The binder in this story lies across a helical face of a tetratricopeptide repeat protein from Acinetobacter. That surface mixes leucines and aromatic rings with charged side chains, and the binder, a 94-residue minibinder, covers it with four helices. Every structure and every verdict on binding here is computed, and none is measured.

The target: MFKIHNLFDKFHLLVSDDQLPIQSTEAMDEFLEAQHYQDLLQQHPEQTLEYNYQRNALWNYLSAASRGYPEAQYQLALCYLHGQLGLKQDITQAKKWLELAASHGHLSAQQVLDHQFQQSYFS

The starting binder: DKFSLDLDLIIRFRKMSSEEQKEFLFYYAEELEGEAEKYLEERGDDRAARIIIEQINNLKELVKTKKKLSSSFLYRLFKRIPEFVKILELMLED

Modelled complex:
């Protein structure tokens, strides 16, 4: 079956280098933007802005996490673990994102896995 | 070999007219939306999946209303679409 991910992985072969934007620090910028919207939630608990701030924070965490940014993976895991940003608590999703963060060297994620999920043999 | 099949699709996409490219991207976006909807049906409500559907629908509208797909626009799409796929794959993985 054709995977669309493979199509876009190879698109750069068909576009000249002068037509491609330079790689950016997108994951870090997205992580910081997510934290900005979480700070706004703390400062402005108005009901009309809550959904938009939660949505923007969550989207930026999802984007940064999908790029492999470990702190975003960890924060997304905490959001699932504690039902934050409009997520329902989901231990299965929290564990998945913790495992990804830990695999990228995130120490606090590994500690949560060790103490709350009892999964690691001190890797 | 699947490599030759994938390369053929990339070459065909680049040779498509702007309207053909829009149809392809719209169809692909509908398939991604279907995967996210399947997740919601099987797993129950999850705001992350709802946000992905929201972003896919914004993409569909943007593709529909654009007169011509420039190289820089296509590049931005190619950065966003793999994000959607990666997020969905990670959410669906067991």
């Amino acid at each position: 079956m054709f995977k669309i991910h493979n199509l876009f992985d190879k698109f750069h072969l068909l576009v000249s280098d002068d037509q491609l934007p330079i790689q950016s620090t997108e994951a870090m910028d997205e992580f910081l933007e997510a934290q900005h919207y979480q700070d706004l939630l703390q400062q402005h608990p108005e009901q009309t802005l809550e959904y938009n701030y939660q949505r923007n924070a969550l989207w930026n965490y999802l984007s940064a996490a999908s790029r492999g940014y470990p702190e975003a993976q960890y924060q997304l895991a905490l959001c699932y673990l504690h039902g934050q940003l409009g997520l329902k608590q989901d231990i299965t999703q929290a564990k998945k994102w913790l495992e990804l963060a830990a695999s990228h060297g995130h120490l606090s994620a590994q500690q949560v896995l060790d103490h709350q999920f009892q999964q690691s043999y001190f890797s | 070999d699947k490599f030759s099949l994938d390369l053929d699709l990339i070459i065909r996409f680049r040779k498509m007219s702007s309207e053909e490219q829009k149809e392809f991207l719209f169809y692909y976006a509908e398939e991604l939306e279907g995967e996210a909807e399947k997740y919601l049906e099987e797993r129950g409500d999850d705001r992350a999946a709802r946000i992905i559907i929201e972003q896919i629908n914004n993409l569909k509208e943007l593709v529909k209303t654009k007169k011509k797909l420039s190289s820089s626009f296509l590049y931005r799409l190619f950065k966003r679409i793999p994000e959607f796929v990666k997020i969905l794959e990670l959410m669906l993985e067991d």

Each mutant adds its changes, all on the binder, to the running best and is compared with it.

At the start, F3 has no steady contact, Y28 rests on the target's I4 and F8, and A48 touches the target's L62. Does F3E/Y28K/A48L bind less or more avidly?

Prediction: More avidly, and it becomes the running best. The pose shifts, with neither E3 nor K28 holding a steady contact. L48 reaches the target's L58, L62, L76 and Y80, so filling a hydrophobic hollow is a plausible source of the gain.

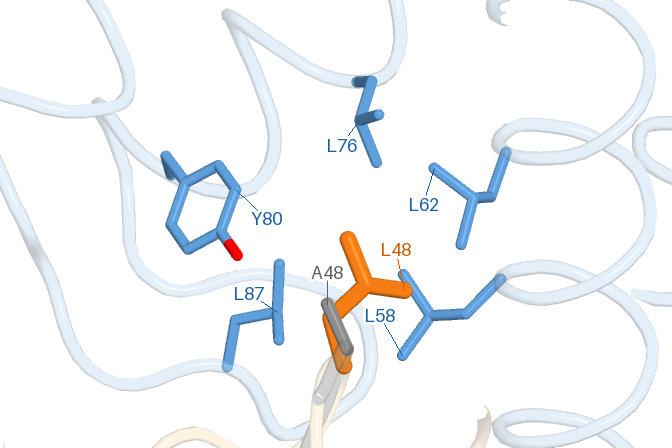
A48L beside target L58, L62, L76 and Y80, with the old side chain gray, the new one orange and target residues blue. Dashes in these pictures mark polar contacts in a single prediction; the description keeps to bonds found in a majority of the models.

K86 packs against the target's S66, E89 grazes its H12, and E93 makes a backbone hydrogen bond with its K96. Is K86M/E89Q/E93P bad news for binding?

Prediction: Yes, it's bad news. The pose moves, M86 and P93 only brush their partners, and Q89 loses touch. Proline may bend the tail away from its hydrogen bond.

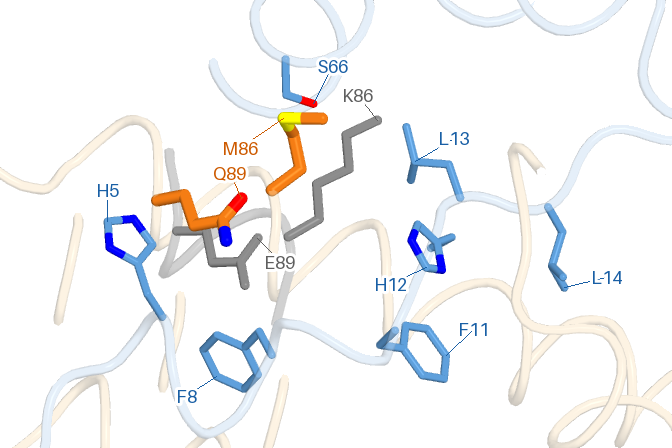
K86M and E89Q near target H12 and S66.

L5 and F24 have no steady partners, while I52 sits on the target's L62. Suppose we introduce L5Y/F24G/I52L. What happens to binding?

Prediction: It likely improves, and this is the new running best. In a shifted pose, Y5 brushes the target's L14, G24 lies near its I4 and F8, and L52 packs on its W59. The binder's L9 and R12 also reach target L7. Removing the ring at 24 may let the first two helices settle against the target.

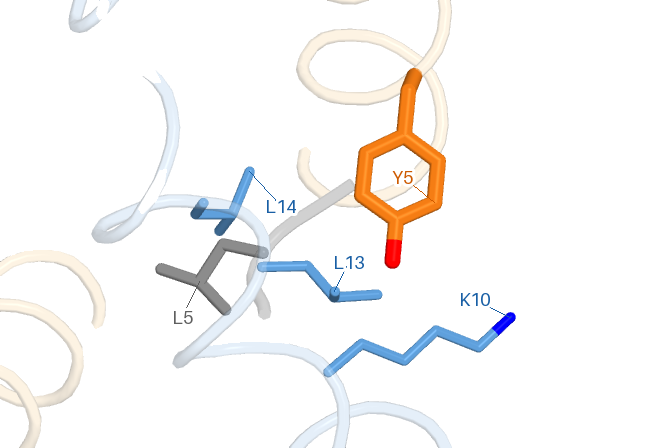
L5Y near target K10, L13 and L14, with the old binder overlaid on the new pose.

K2 leans on the target's Q19, V85 skims its H12, and D94 has no steady contact. Is K2F/V85R/D94N a weaker or a stronger binder?

Prediction: Much weaker, with no reliable pose. A long, charged arginine may fit poorly at 85, though the light contacts being replaced explain little.

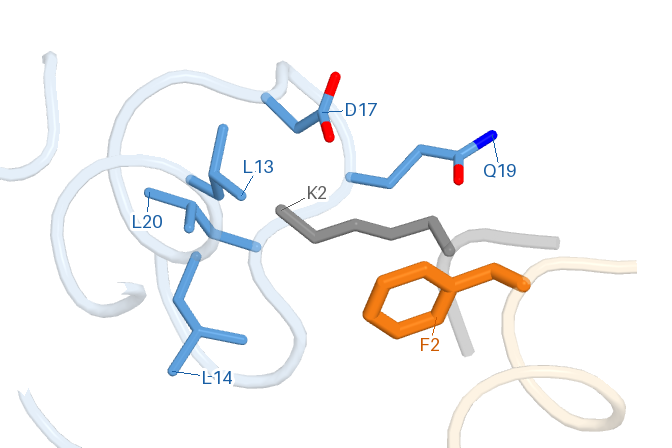
K2F near target L14, D17 and Q19, overlaid on the earlier pose.

R12 touches target L7 near the like-charged K10, and I51 packs on target R55, L58 and W59. Y39 hydrogen-bonds to target Q93, and M91 has a backbone hydrogen bond with target K96. Does R12E/Y39W/I51S/M91I spell trouble?

Prediction: Yes, serious trouble, and the complex cannot be modelled with confidence. One suspect is S51, too small and polar to cover the target's leucine and tryptophan.

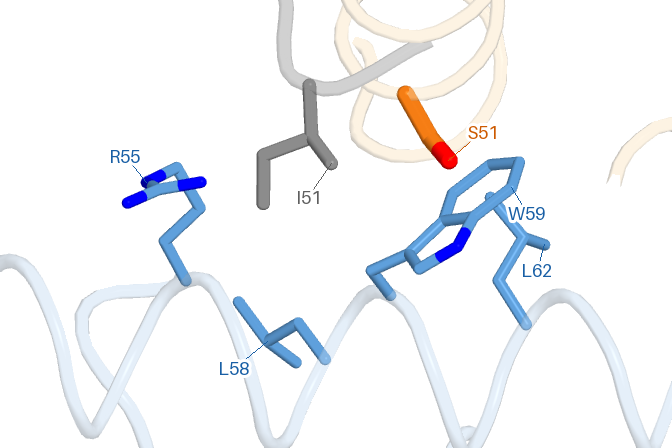
I51S facing target R55, L58 and W59, overlaid on the earlier pose.

E20 grazes the target's I4, K28 now lies on its F8, and M91 has that backbone bond to its K96. What would E20L/K28L/M91D do?

Prediction: Binding probably weakens sharply, and no dependable pose emerges. Position 28 is close to the target's acidic D9, which may favor lysine over leucine.

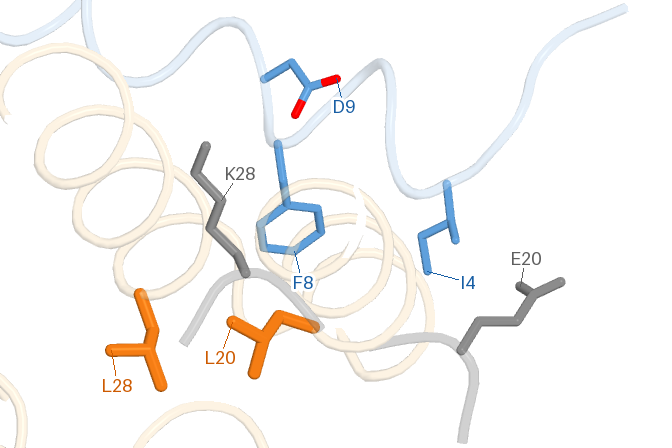
K28L and E20L near target I4, F8 and D9, overlaid on the earlier pose.

K2 meets target Q19, K28 meets target F8, and I87 nestles among target W59, L62 and S66. Does K2F/K28Y/I87A hold on less or more tightly?

Prediction: Far less tightly. The pose shifts and F2 loses contact. Y28 spreads over the target's F8, F11 and L13, but A87 keeps only L62. The gap left by isoleucine may cost more than the new ring supplies.

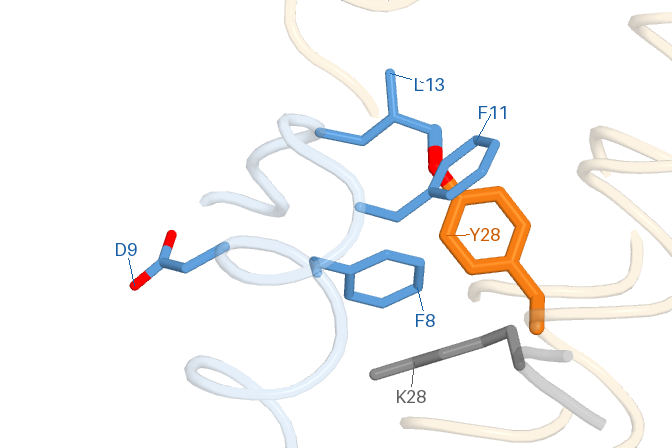
K28Y beside target F8, D9, F11 and L13.

R43 sits near the target's like-charged K96, which L92 grazes. L48 is surrounded by target L58, L62, L76, Y80 and L87, and F78 lies on target F8 and F11. Is R43E/L48F/F78E/L92F bad for binding?

Prediction: Yes, very bad, with no trustworthy pose. F48 may overfill its hollow, and E78 would press a charge against two aromatic rings.

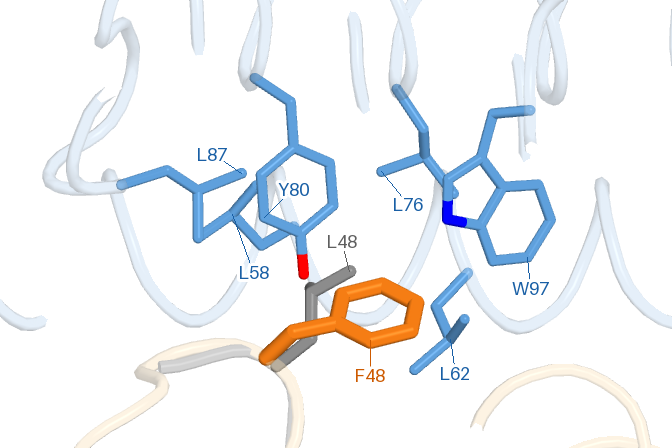
L48F among target L58, L62, L76, Y80 and L87, overlaid on the earlier pose.

G24 is just within reach of target I4 and F8, L48 occupies its hollow, and I81 touches target F11. Suppose we make G24A/L48I/I81Y. How does binding respond?

Prediction: It probably drops steeply, and the binder finds no convincing placement. Shape may be the problem, since A24 and Y81 add bulk and isoleucine branches closer to the backbone than leucine.

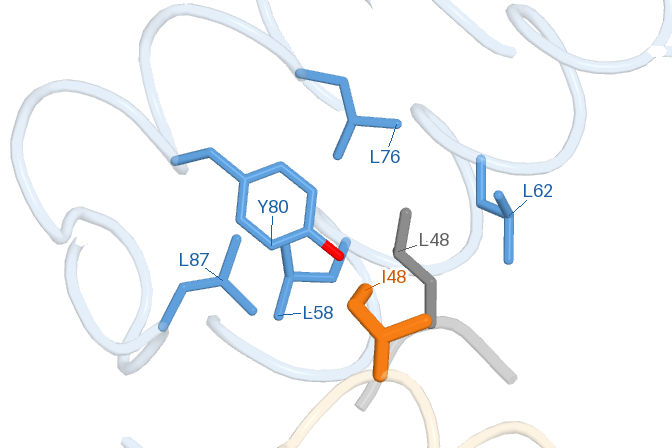
L48I among target L58, L62, L76, Y80 and L87.

Y5 brushes target L14, and F78 covers target F8 and F11. R47 packs along target Y51, Q54, L58 and G86, hydrogen-bonding to Q54 and the backbone of L85. Does Y5V/R47A/F78K bind less or more avidly?

Prediction: Less avidly. V5 and K78 have no steady partners, and A47 only skims the target. The binder's K28 and I81 also lose hold of target F8 and F11, suggesting that F78 helps organize this aromatic patch.

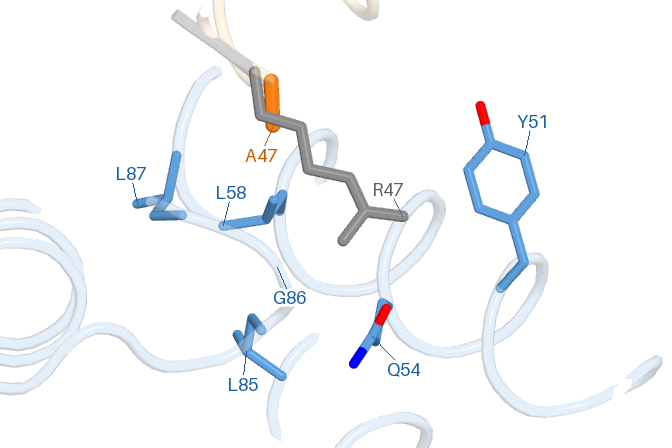
R47A near target Y51, Q54, L58 and G86.

K2 rests on target Q19, Q55 on target W59 and I81 on target F11, while E89 grazes target H12. Is K2Y/Q55F/I81T/E89A unwelcome news?

Prediction: Yes, very unwelcome, and the pose becomes unreliable. T81 would offer the target's F11 less hydrophobic surface, though any of the changes could contribute.

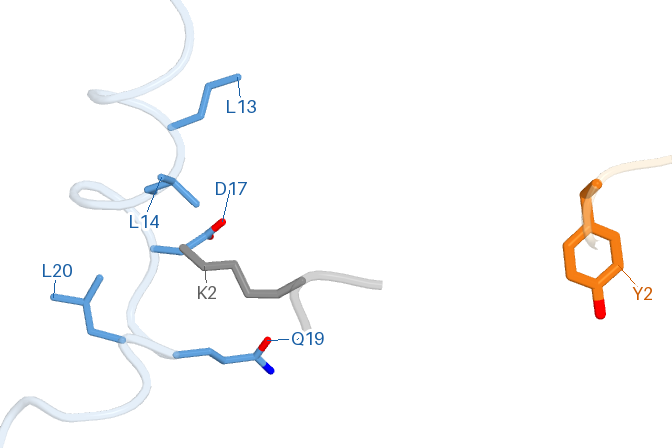
K2Y near target L14, D17 and Q19, overlaid on the earlier pose.

F13 and K28 both pack on the target's F8, and R47 has its hydrogen bonds to the target's Q54 and L85. What happens with F13W/K28E/R47N?

Prediction: Binding probably weakens a great deal. W13 loses contact, and N47 makes only a hydrogen bond to the target's G86 backbone. E28 still touches target F8, but its charge may clash with the neighboring D9.

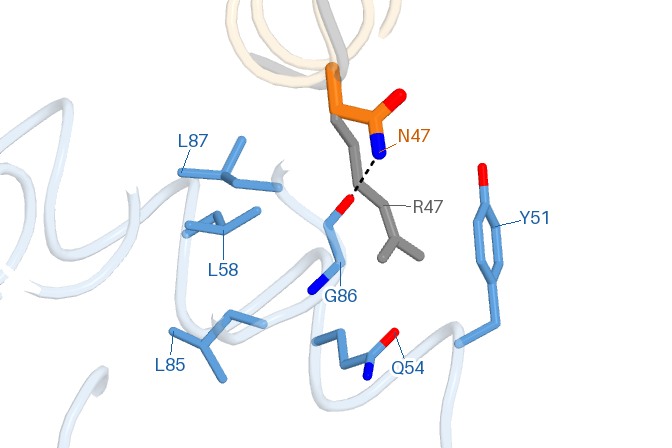
R47N near target Q54, L85, G86 and L87.

E31 is near the target's like-charged D9, and E83 forms a salt bridge with target R67 close to the acidic E30. L90 packs on target S66, W97 and L100, with a backbone bond to K96. Is E31D/E83S/L90A a looser or a tighter binder?

Prediction: Much looser. The pose shifts, D31 has no steady contact, S83 only skims target S66 and R67, and A90 retains just target W97. Shortening side chains probably strips away useful packing.

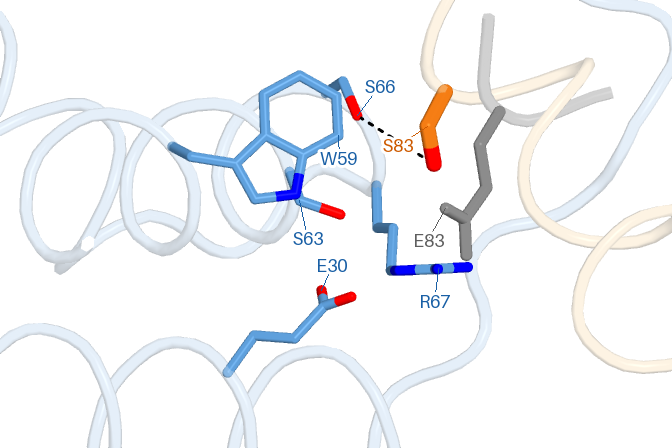
E83S near target E30, S66 and R67.

R12 lies on target L7, Y27 on target H5 and L52 on target W59. Does R12Q/Y27E/L52A hurt binding?

Prediction: Yes, it does. Q12 keeps its contact and removes the like-charge pairing with target K10, but E27 lets go and A52 merely brushes target W59 and L62. Lost packing seems to outweigh the electrostatic relief.

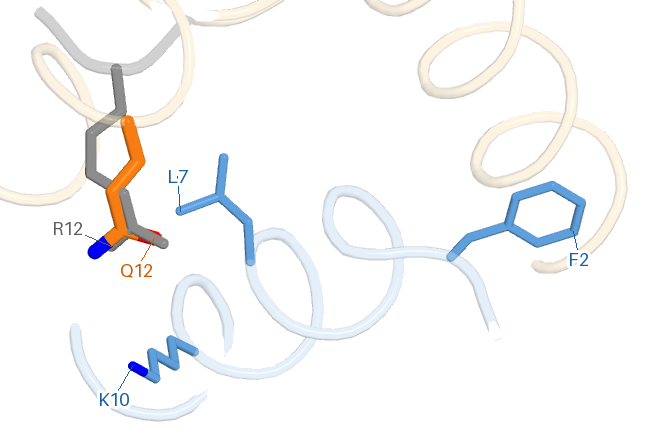
R12Q beside target F2, L7 and K10.

R47 reaches target Q54 and its neighbors, while Q55 and F84 both press on target W59. Suppose R47M/Q55S/F84I goes in. What then?

Prediction: Binding probably falls a long way, leaving no credible pose. Shrinking two of the side chains that cover the target's tryptophan is a plausible cause.

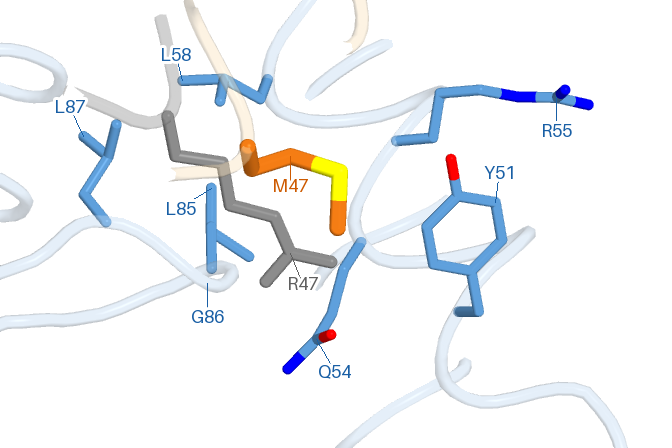
R47M near target Y51, Q54, L58 and G86.

K2 touches target Q19, K28 touches target F8, and P82 fits against target F11 and V15. Does K2F/K28F/P82L bind less or more avidly?

Prediction: Far less avidly, with no reliable placement. Proline may shape the binder's fourth helix here, but the other two positions have also fared badly in every mutant that replaced their lysines.

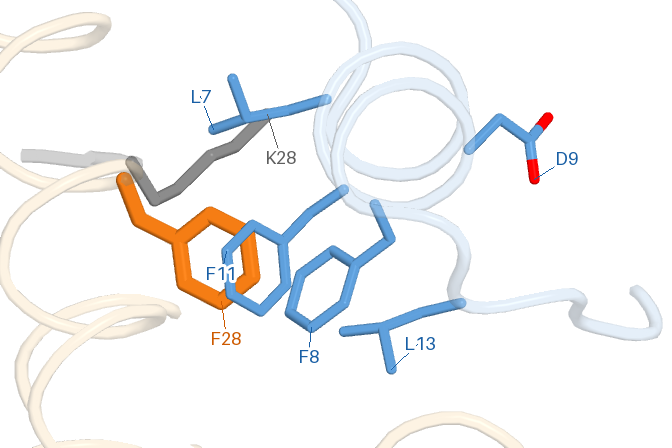
K28F beside target F8, D9, F11 and L13.

L9 packs on target L7, K10 and L14, R47 hydrogen-bonds to target Q54 and L85, L48 fills its hollow, and E83 pairs with target R67. Is L9M/R47L/L48M/E83S bad news?

Prediction: Yes, very bad news. M9 trades target K10 for F11, L47 packs on target L58, G86 and L87 without hydrogen bonds, and M48 misses target L76. S83 again gives up the salt bridge with little in return, which may be part of the cost.

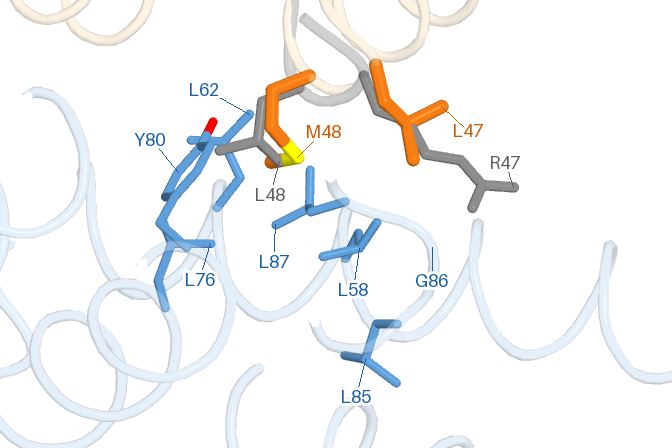
R47L and L48M near target L58, L76, Y80 and L87.

D1 has no steady partner, R47 hydrogen-bonds to target Q54 and L85, E83 pairs with target R67 near E30, and M91 has its backbone bond to target K96. What would D1S/R47V/E83I/M91L do to binding?

Prediction: It likely improves, giving a new running best. S1 stays free, V47 packs on target L87, and L91 grazes target K96. I83 lies against target L20 and R67, perhaps supplying packing that serine could not while avoiding repulsion from E30. The polar contacts at 47 and 83 appear dispensable in this combination.

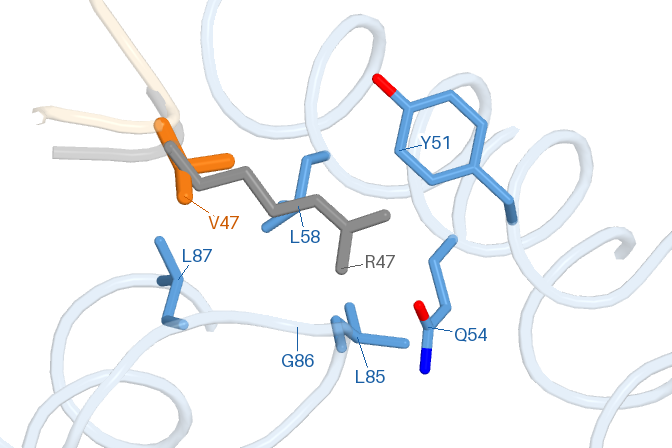
R47V near target L58, G86 and L87.

R50 and L92 have no steady contacts, and I51 packs on target R55, L58 and W59. Is R50E/I51V/L92R a weaker or a stronger binder?

Prediction: Stronger, so these changes are kept. E50 forms a salt bridge with the target's R55, V51 preserves the packing, and R92 stays free. Elsewhere, the binder's K28 now pairs with target D9. Reversing the charge beside the target's arginine is the most natural explanation, though it is never tested alone.

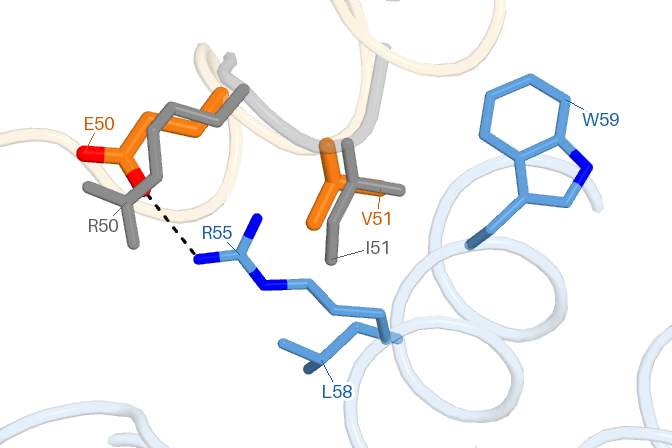
I51V and R50E beside target R55, L58 and W59.

That mutant is the best overall, predicted to bind far better than the start and modelled with a confident interface.

The final binder: SKESYDLDLIIRFRKMSSEEQKEGLFYKAEELEGEAEKYLEERGDDVLAEVLIEQINNLKELVKTKKKLSSSFLYRLFKRIPIFVKILELLRED

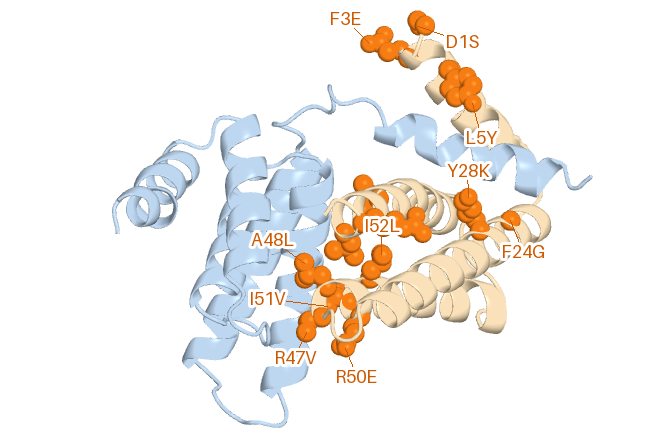
The final complex, with the target pale blue, the binder pale orange and side chains that differ from the start as orange spheres.

So what does this target want? Changes always came in groups, so each preference is an inference, but the predictions favor hydrophobic cover on two patches. Around the target's L7, F8 and F11, they favor the binder's L9, F13, F78, I81 and P82, with glycine leaving room at 24. Along the target's L58, W59, L62, Y80 and W97, they favor leucine at 48, valine or isoleucine at 51, and F84, I87 and L90. Valine suits 47, and isoleucine suits 83.

Among the charges, the predictions favor binder E50 and E54 beside target R55, K28 beside target D9, and K79 beside target E26, along with backbone hydrogen bonds from the binder's tail to target K96. They disfavor a charge at 78, replacing the lysine at 28 or the leucine at 48, and trimming the packed side chains at 51, 52, 83, 87 or 90 down to alanine or serine.